# Mutating a minibinder against a bacterial acetyltransferase

The target is a bacterial acetyltransferase.

Target sequence: MTNFIHPSVNLSMVDVGLGIYIQESVIVQASAKLCNNCSIHIGALVAHESVIGESTFIAHAASISGCCEVGSCCFIGTNSTILPRIKIGNYVTIGAGCVVINDIPDYAVVVGNPGKIIRYNKF

Starting binder sequence: LEELFDEVKEKIPELDERNRRKFMIMYKMARNMHEEGVGSEEFLRAMLEEMLEVIDHELEEQRQ

Folding the sequences together gives this model.
């Protein structure tokens, strides 16, 4: 078992994978799913029914609204906001303070409020 | 800023396979943004420092 979850965080109603890293004051609401290897930093919110894909990194105070789908290997920037029912693909970068109002395709780099795709990640 | 990129890159090979893949992807994301002039130096610094928080924790756990 390789989870590191700050004691302040209640995951009793959450589907939690392995290798999870969660700092203090994070809130994950009922029926959310955290896939393996996710990192969720201080003060972030993952609202009800949202799914966080494998190896996704949610930075400080990021707010993911309800019923979202976030893909694998994403970086969700500090203090960003994802509106309800948004689908974010895999390998996406969301800039700090970004407000995402539309679905985001794989590999996109999104900045601003409202969020705009400014380029795509290349591997 | 390059010192943080270097520190992350040096530590990634010491991680287990799952974490190596995760953080190499994150490192490439940060490097890609930097090369394109996207994101402030402050954003990239914060991103790399947050990565190091997890990386350092995982390496310490591996030693125990």
């Amino acid at each position: 078992m390789t989870n590191f979850i700050h004691p302040s965080v209640n995951l009793s109603m959450v589907d939690v994978g392995l290798g999870i890293y969660i700092q203090e004051s994070v809130i994950v609401q009922a029926s959310a799913k955290l896939c393996n290897n996710c990192s969720i930093h201080i003060g972030a919110l993952v609202a009800h029914e949202s799914v966080i894909g494998e190896s996704t990194f949610i930075a400080h105070a990021a707010s993911i609204s309800g019923c979202c789908e976030v893909g694998s290997c994403c970086f969700i920037g500090t203090n960003s906001t994802i509106l309800p029912r948004i689908k974010i693909g895999n390998y996406v970068t969301i800039g700090a303070g970004c407000v995402v109002i539309n679905d985001i395709p794989d590999y996109a780099v999104v900045v601003g409020n409202p969020g705009k795709i400014i380029r795509y990640n290349k591997f | 800023l390059e010192e943080l990129f270097d520190e992350v890159k040096e530590k990634i090979p010491e991680l287990d396979e799952r974490n190596r893949r995760k953080f190499m992807i994150m490192y490439k994301m940060a490097r890609n943004m930097h090369e394109e002039g996207v994101g402030s130096e402050e954003f990239l610094r914060a991103m790399l420092e947050e990565m190091l928080e997890v990386i350092d924790h995982e390496l310490e756990e591996q030693r125990q």

Every structure and effect on binding reported here comes from computer prediction, not from measurement.

## Trial 1: histidine 57 to phenylalanine

Mutating the binder's histidine 57 to phenylalanine left predicted binding about the same. His57, in helix 3, lay against the target's Phe4 and Tyr21, and phenylalanine kept those partners. Either flat ring apparently suited this aromatic patch. The starting design remained the template, the best design so far, on which the next mutation was made.

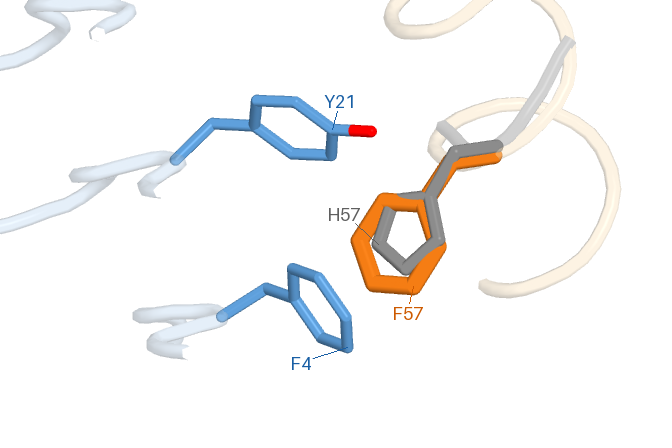
Histidine 57 to phenylalanine beside the target's Phe4 and Tyr21, with the old side chain gray, the new one orange and target residues blue. These views use one predicted model apiece and draw its polar contacts as dashes; the discussion ignores those that don't recur across predictions.

## Trial 2: methionine 29 to serine and glutamate 53 to threonine

Changing methionine 29 to serine and glutamate 53 to threonine was predicted to diminish binding. In the template, Met29 in helix 2 rested on the target's Tyr91 and Phe123, while Glu53 in helix 3 hydrogen-bonded to the target's Gln23. The shorter replacements may have fallen out of reach, but the variant could not be placed reliably on the target, and neither mutation could be singled out. Both were dropped.

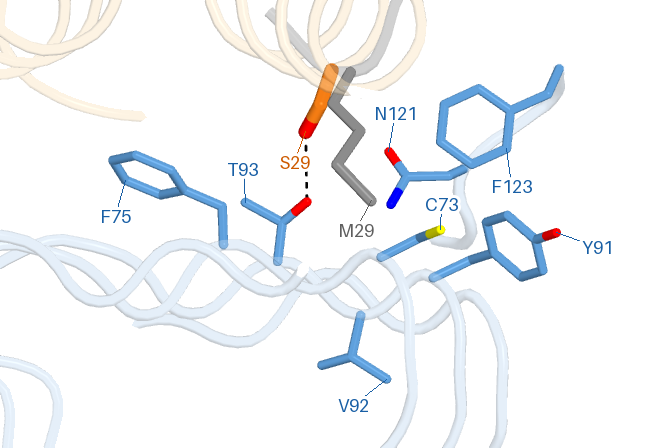
Methionine 29 to serine, with target residues including Tyr91 and Phe123.

## Trial 3: glutamate 36 to leucine and glutamate 53 to lysine

Glutamate 36 to leucine, paired with glutamate 53 to lysine, gave a predicted loss. Glu36, in helix 2, had formed a salt bridge with the target's Arg119, which leucine cannot do. Lysine reversed the charge of the residue that had bonded to the target's Gln23. With the variant's position on the target uncertain, the contacts could not show which change mattered, and the template stood.

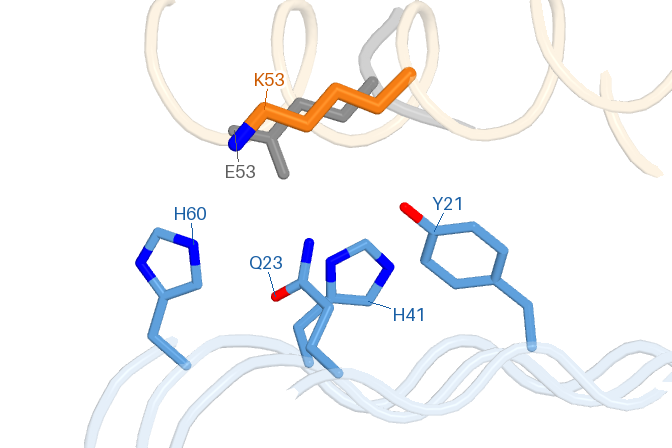
Glutamate 53 to lysine, near the target's Tyr21, Gln23, His41 and His60.

## Trial 4: lysine 22 to leucine and glutamate 50 to arginine

A predicted loss followed the mutations of lysine 22 to leucine and glutamate 50 to arginine. Lys22, in helix 2, had hydrogen-bonded to the target's Ser39 and the backbone of Asn37, and leaned on Ser55. Glu50, in helix 3, had nestled among the target's His41, Phe57, Ala59 and His60 while bonding to Thr78.

Leucine has no polar tip, and arginine is larger than glutamate and oppositely charged, so either could have disrupted its site. No dependable binding arrangement emerged, and the pair was discarded.

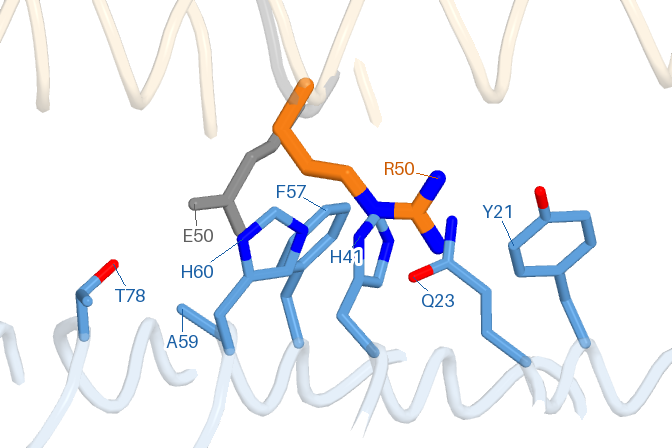
Glutamate 50 to arginine, with the variant laid onto the template's pose near the target's His41, Phe57, His60 and Thr78.

## Trial 5: isoleucine 12 to threonine and lysine 22 to glutamine

Together, isoleucine 12 to threonine and lysine 22 to glutamine were predicted to diminish binding. Ile12, in helix 1, had no consistent contact with the target, though replacing it could have affected the binder's own fold. Glutamine can donate hydrogen bonds, but it is shorter than lysine and uncharged, and may have served the target's Asn37 and Ser39 less well. The modelled placement was too doubtful to tell, and neither mutation was kept.

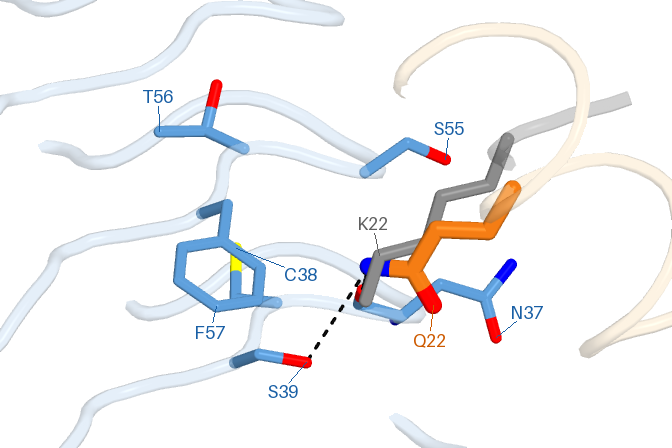
Lysine 22 to glutamine, beside the target's Asn37, Ser39 and Ser55.

## Trial 6: lysine 22 to tyrosine

On its own, lysine 22 to tyrosine caused a large predicted loss. This variant also lacked a trustworthy placement, but here a single mutation was responsible. Along with the leucine and glutamine variants, it suggested that the polar site at the target's Asn37 and Ser39 favored a long, flexible side chain with a positive tip. The template retained Lys22.

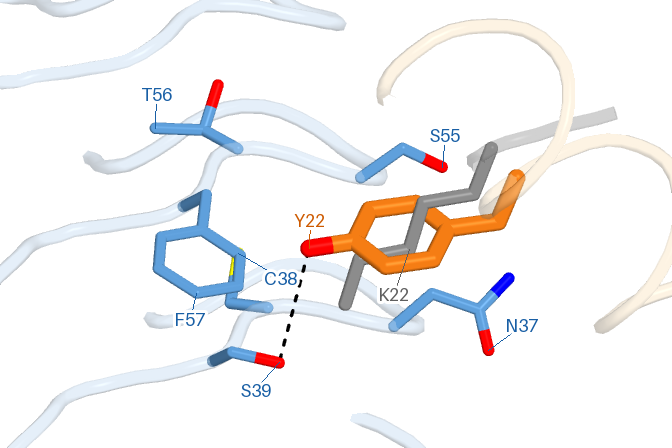
Lysine 22 to tyrosine, with the target's Asn37, Ser39 and Ser55 among the residues drawn.

## Trial 7: glutamate 36 to tyrosine

Glutamate 36 to tyrosine made little difference to predicted binding. Tyrosine gave up the salt bridge to the target's Arg119 but still lay against that residue. Either the charge pair contributed little or the ring's contact made up for it. The template was unchanged.

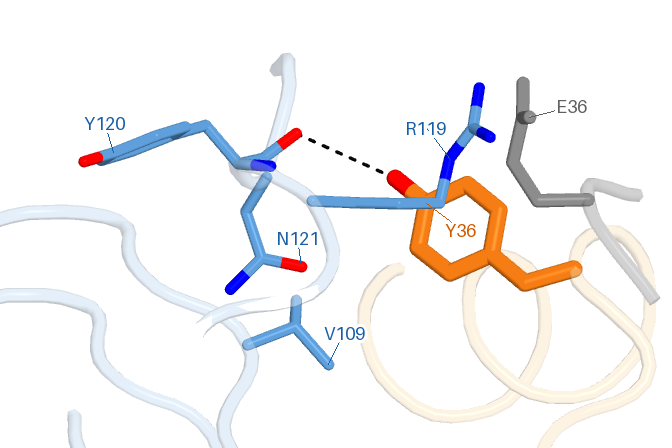
Glutamate 36 to tyrosine, next to the target's Arg119.

## Trial 8: valine 54 to serine

Valine 54 to serine was predicted to boost binding greatly. Val54, in helix 3, had packed against the target's Tyr21 and Phe57. Serine stayed against Tyr21, let go of Phe57 and formed a hydrogen bond to the target's His41. Although the aromatic neighbors made the site look hydrophobic, a small hydroxyl able to pair with the histidine seemed to fit better. This variant became the template.

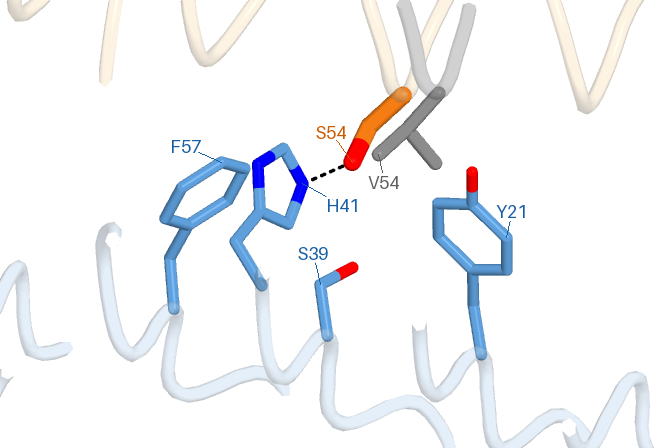
Valine 54 to serine, among the target's Tyr21, Ser39, His41 and Phe57.

## Trial 9: arginine 18 to threonine

Replacing arginine 18 with threonine brought a predicted loss. From helix 2, Arg18 had stretched across to the target's Met1 and Asn37, whereas threonine only grazed Asn37. The shorter side chain probably left this spot uncovered, and arginine stayed.

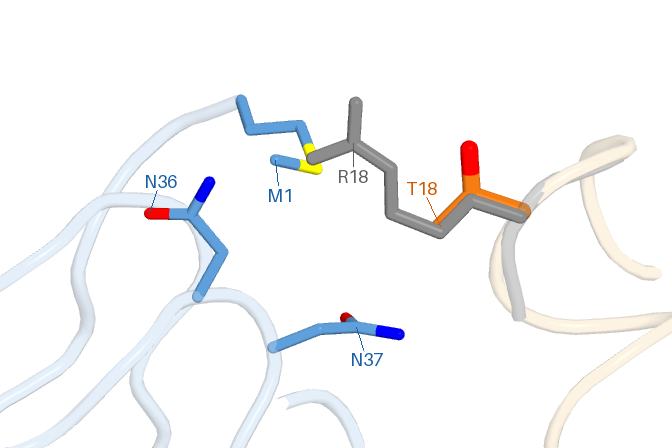
Arginine 18 to threonine, near the target's Met1, Asn36 and Asn37.

## Trial 10: methionine 26 to phenylalanine

A large predicted gain came from methionine 26 to phenylalanine. In the template, Met26 in helix 2 touched only the target's Phe57. The new ring kept that contact and also reached Cys73, Cys74 and Phe75, so it likely filled this hydrophobic surface more completely. Elsewhere, the binder's Met29 picked up the target's Asn121, while the binder's Phe43 lost touch with Phe75. Phe26 joined Ser54 in the template.

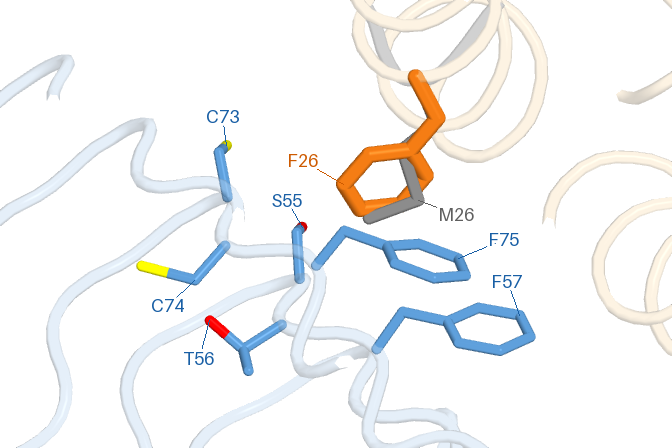
Methionine 26 to phenylalanine, facing the target's Phe57, Cys73, Cys74 and Phe75.

## Trial 11: asparagine 32 to glutamate and alanine 46 to serine

Asparagine 32 to glutamate and alanine 46 to serine were jointly predicted to boost binding. Asn32, in helix 2, had merely brushed the target's Arg119 and Lys122. The longer, negative glutamate formed a salt bridge with Arg119, lay against Lys122 and hydrogen-bonded to the backbone of Lys122 and Phe123. In helix 3, Ala46 had made no lasting contact, but serine bonded to the target's Thr78.

The binder's Met29 lost its contact with Asn121. Both mutations added plausible polar interactions, so the credit could not be divided, and both entered the template.

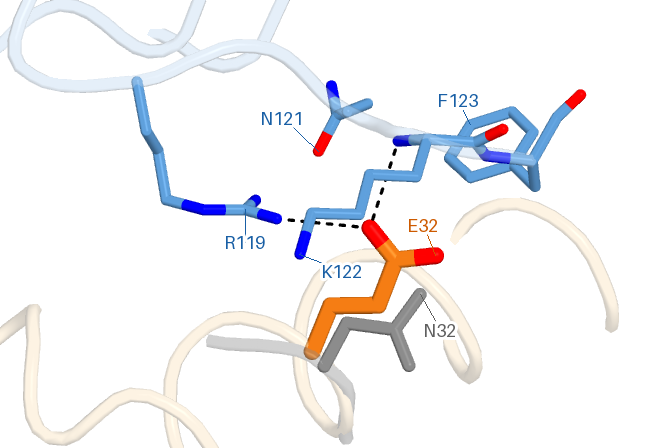
Asparagine 32 to glutamate, alongside the target's Arg119, Asn121, Lys122 and Phe123.

## Trial 12: arginine 18 to tyrosine and serine 54 to valine

Combining arginine 18 to tyrosine with serine 54 to valine produced a predicted loss. Tyr18 still contacted the target's Met1 and Asn37, but traded arginine's hydrogen bond to Asn37 for packing and a hydrogen bond with the target's Glu54. The binder's Val54 touched the target's Tyr21, His41 and Phe57 but could not hydrogen-bond to His41, and the binder's Phe43 slipped off Thr93.

The result agreed with the earlier preference for serine at position 54, although tyrosine may also have contributed. The template kept Arg18 and Ser54.

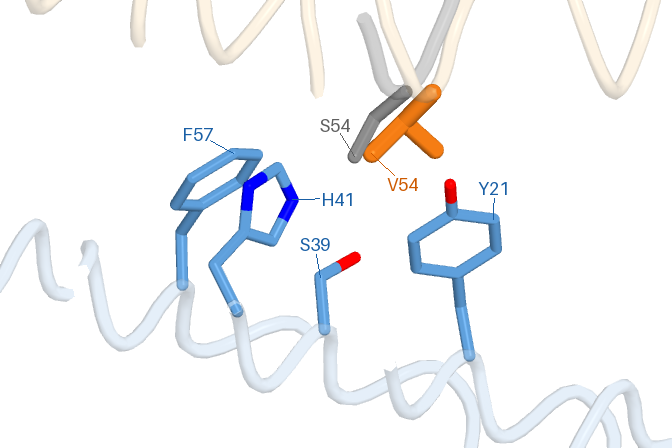
Serine 54 to valine, with the target's Tyr21, Ser39, His41 and Phe57.

## Trial 13: glutamate 36 to aspartate

Predicted binding held about steady when glutamate 36 was mutated to aspartate. Glu36 by now formed salt bridges with the target's Arg119 and Lys122, and aspartate preserved them while losing the packing against Arg119. As the tyrosine trial had suggested, this position had some latitude. Glu36 remained.

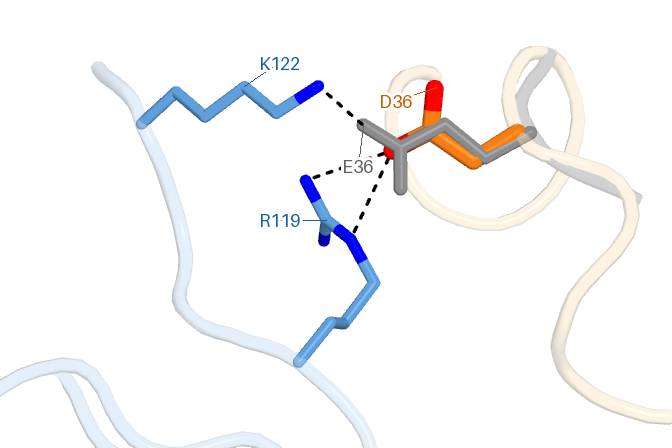
Glutamate 36 to aspartate, opposite the target's Arg119 and Lys122.

## Trial 14: glutamate 61 to methionine

Glutamate 61 to methionine had no clear effect on predicted binding. Both side chains, near the end of helix 3, rested on the target's Phe4. Making that contact more hydrophobic apparently offered nothing extra, and the mutation was not adopted.

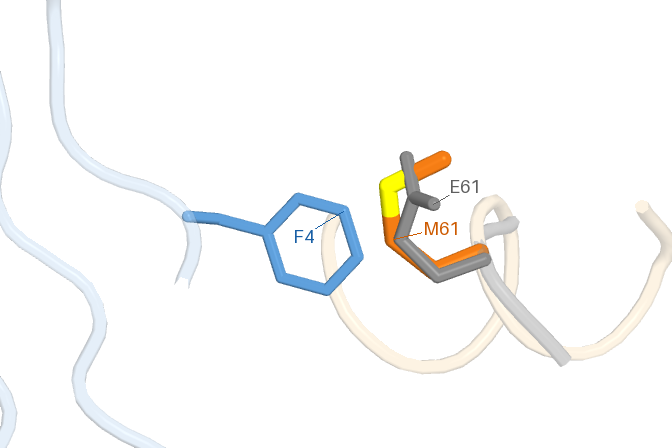
Glutamate 61 to methionine, beside the target's Phe4.

## Trial 15: glutamate 50 to leucine and glutamate 53 to serine

Mutating glutamate 50 to leucine and glutamate 53 to serine was predicted to diminish binding sharply. Glu50 had hydrogen-bonded to the target's His41, His60 and Thr78, while leucine kept only packing against Phe57 and His60. Glu53 had bonded to the target's Gln23 and touched His41, but serine scarcely reached Gln23.

The binder's Ser46 also lost its bond to Thr78, and Ser54 its contact with Tyr21. A polar network along helix 3 seemed to have unravelled, though each mutation's share was unknown. Neither was carried forward.

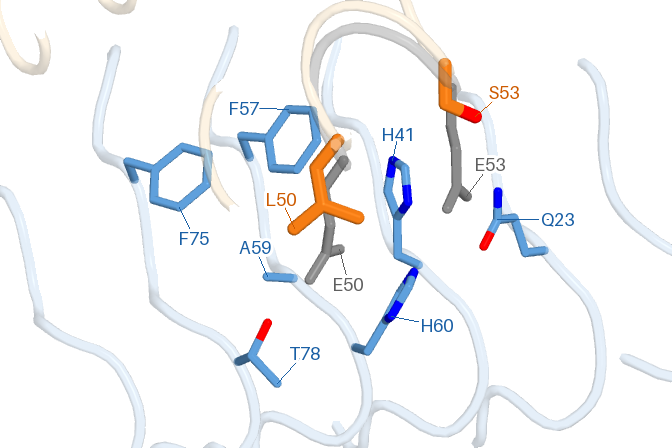
Glutamate 50 to leucine and glutamate 53 to serine, near the target's Gln23, His41, Phe57, His60 and Thr78.

## Trial 16: glutamate 32 to alanine and phenylalanine 43 to histidine

Glutamate 32 to alanine with phenylalanine 43 to histidine led to a large predicted loss. Alanine gave up the salt bridge to the target's Arg119 and the bonds to the backbone of Lys122 and Phe123. In helix 3, Phe43 had covered the target's Thr93, Gly95 and Ala96. Histidine lost Thr93 but gained a hydrogen bond to the Ala96 backbone. The missing polar contacts, the less hydrophobic ring or both may have been responsible, and the template stayed as it was.

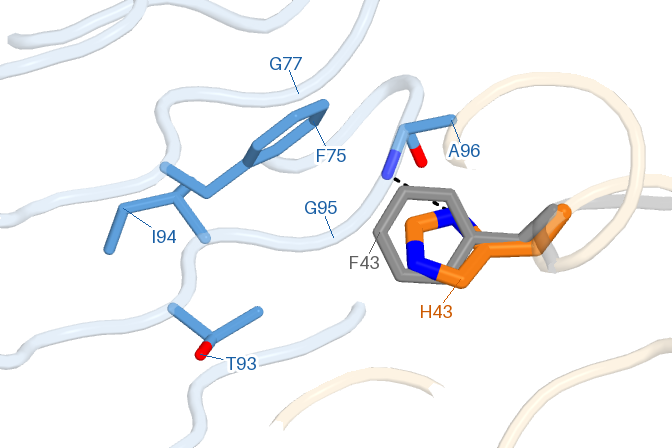
Phenylalanine 43 to histidine, over the target's Thr93, Gly95 and Ala96.

## The final design

The best design was the template from trial 11, carrying methionine 26 to phenylalanine, asparagine 32 to glutamate, alanine 46 to serine and valine 54 to serine. It showed a large predicted gain over the start, with a confidently modelled interface.

Final binder sequence: LEELFDEVKEKIPELDERNRRKFMIFYKMAREMHEEGVGSEEFLRSMLEEMLESIDHELEEQRQ

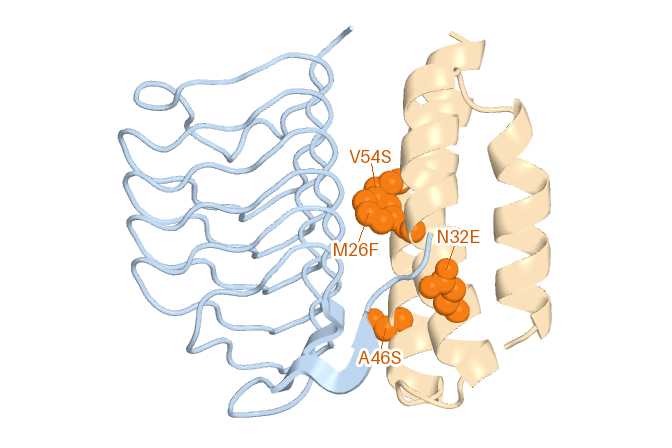
The final complex, with the target pale blue, the binder pale orange and side chains that differ from the start as orange spheres.

## What the predictions favor for this target

Helices 2 and 3 carried the interface. The clearest predicted gains came from an aromatic ring at binder position 26, against the target's Phe57 and Cys73 to Phe75, and a small hydroxyl at position 54, bonded to the target's His41. Long side chains were favored near the target's Asn37: lysine over tyrosine at binder position 22, and arginine over threonine at 18.

Evidence from paired mutations was less certain. It favored binder Glu32 facing the target's Arg119 and Lys122, and binder Ser46, Glu50 and Glu53 along the polar stretch formed by the target's Thr78, His60, His41 and Gln23. It also supported keeping the binder's Met29 against Tyr91 and Phe123, and Phe43 over Thr93, Gly95 and Ala96. Binder positions 36, 57 and 61 tolerated the single mutations tried, without benefit.

Overall, the predictions favored covering the target's hydrophobic surface while giving its polar groups partners. They argued against shortening side chains that had to reach the target, and against putting hydrophobic residues where hydrogen bonds had been, even beside aromatic neighbors.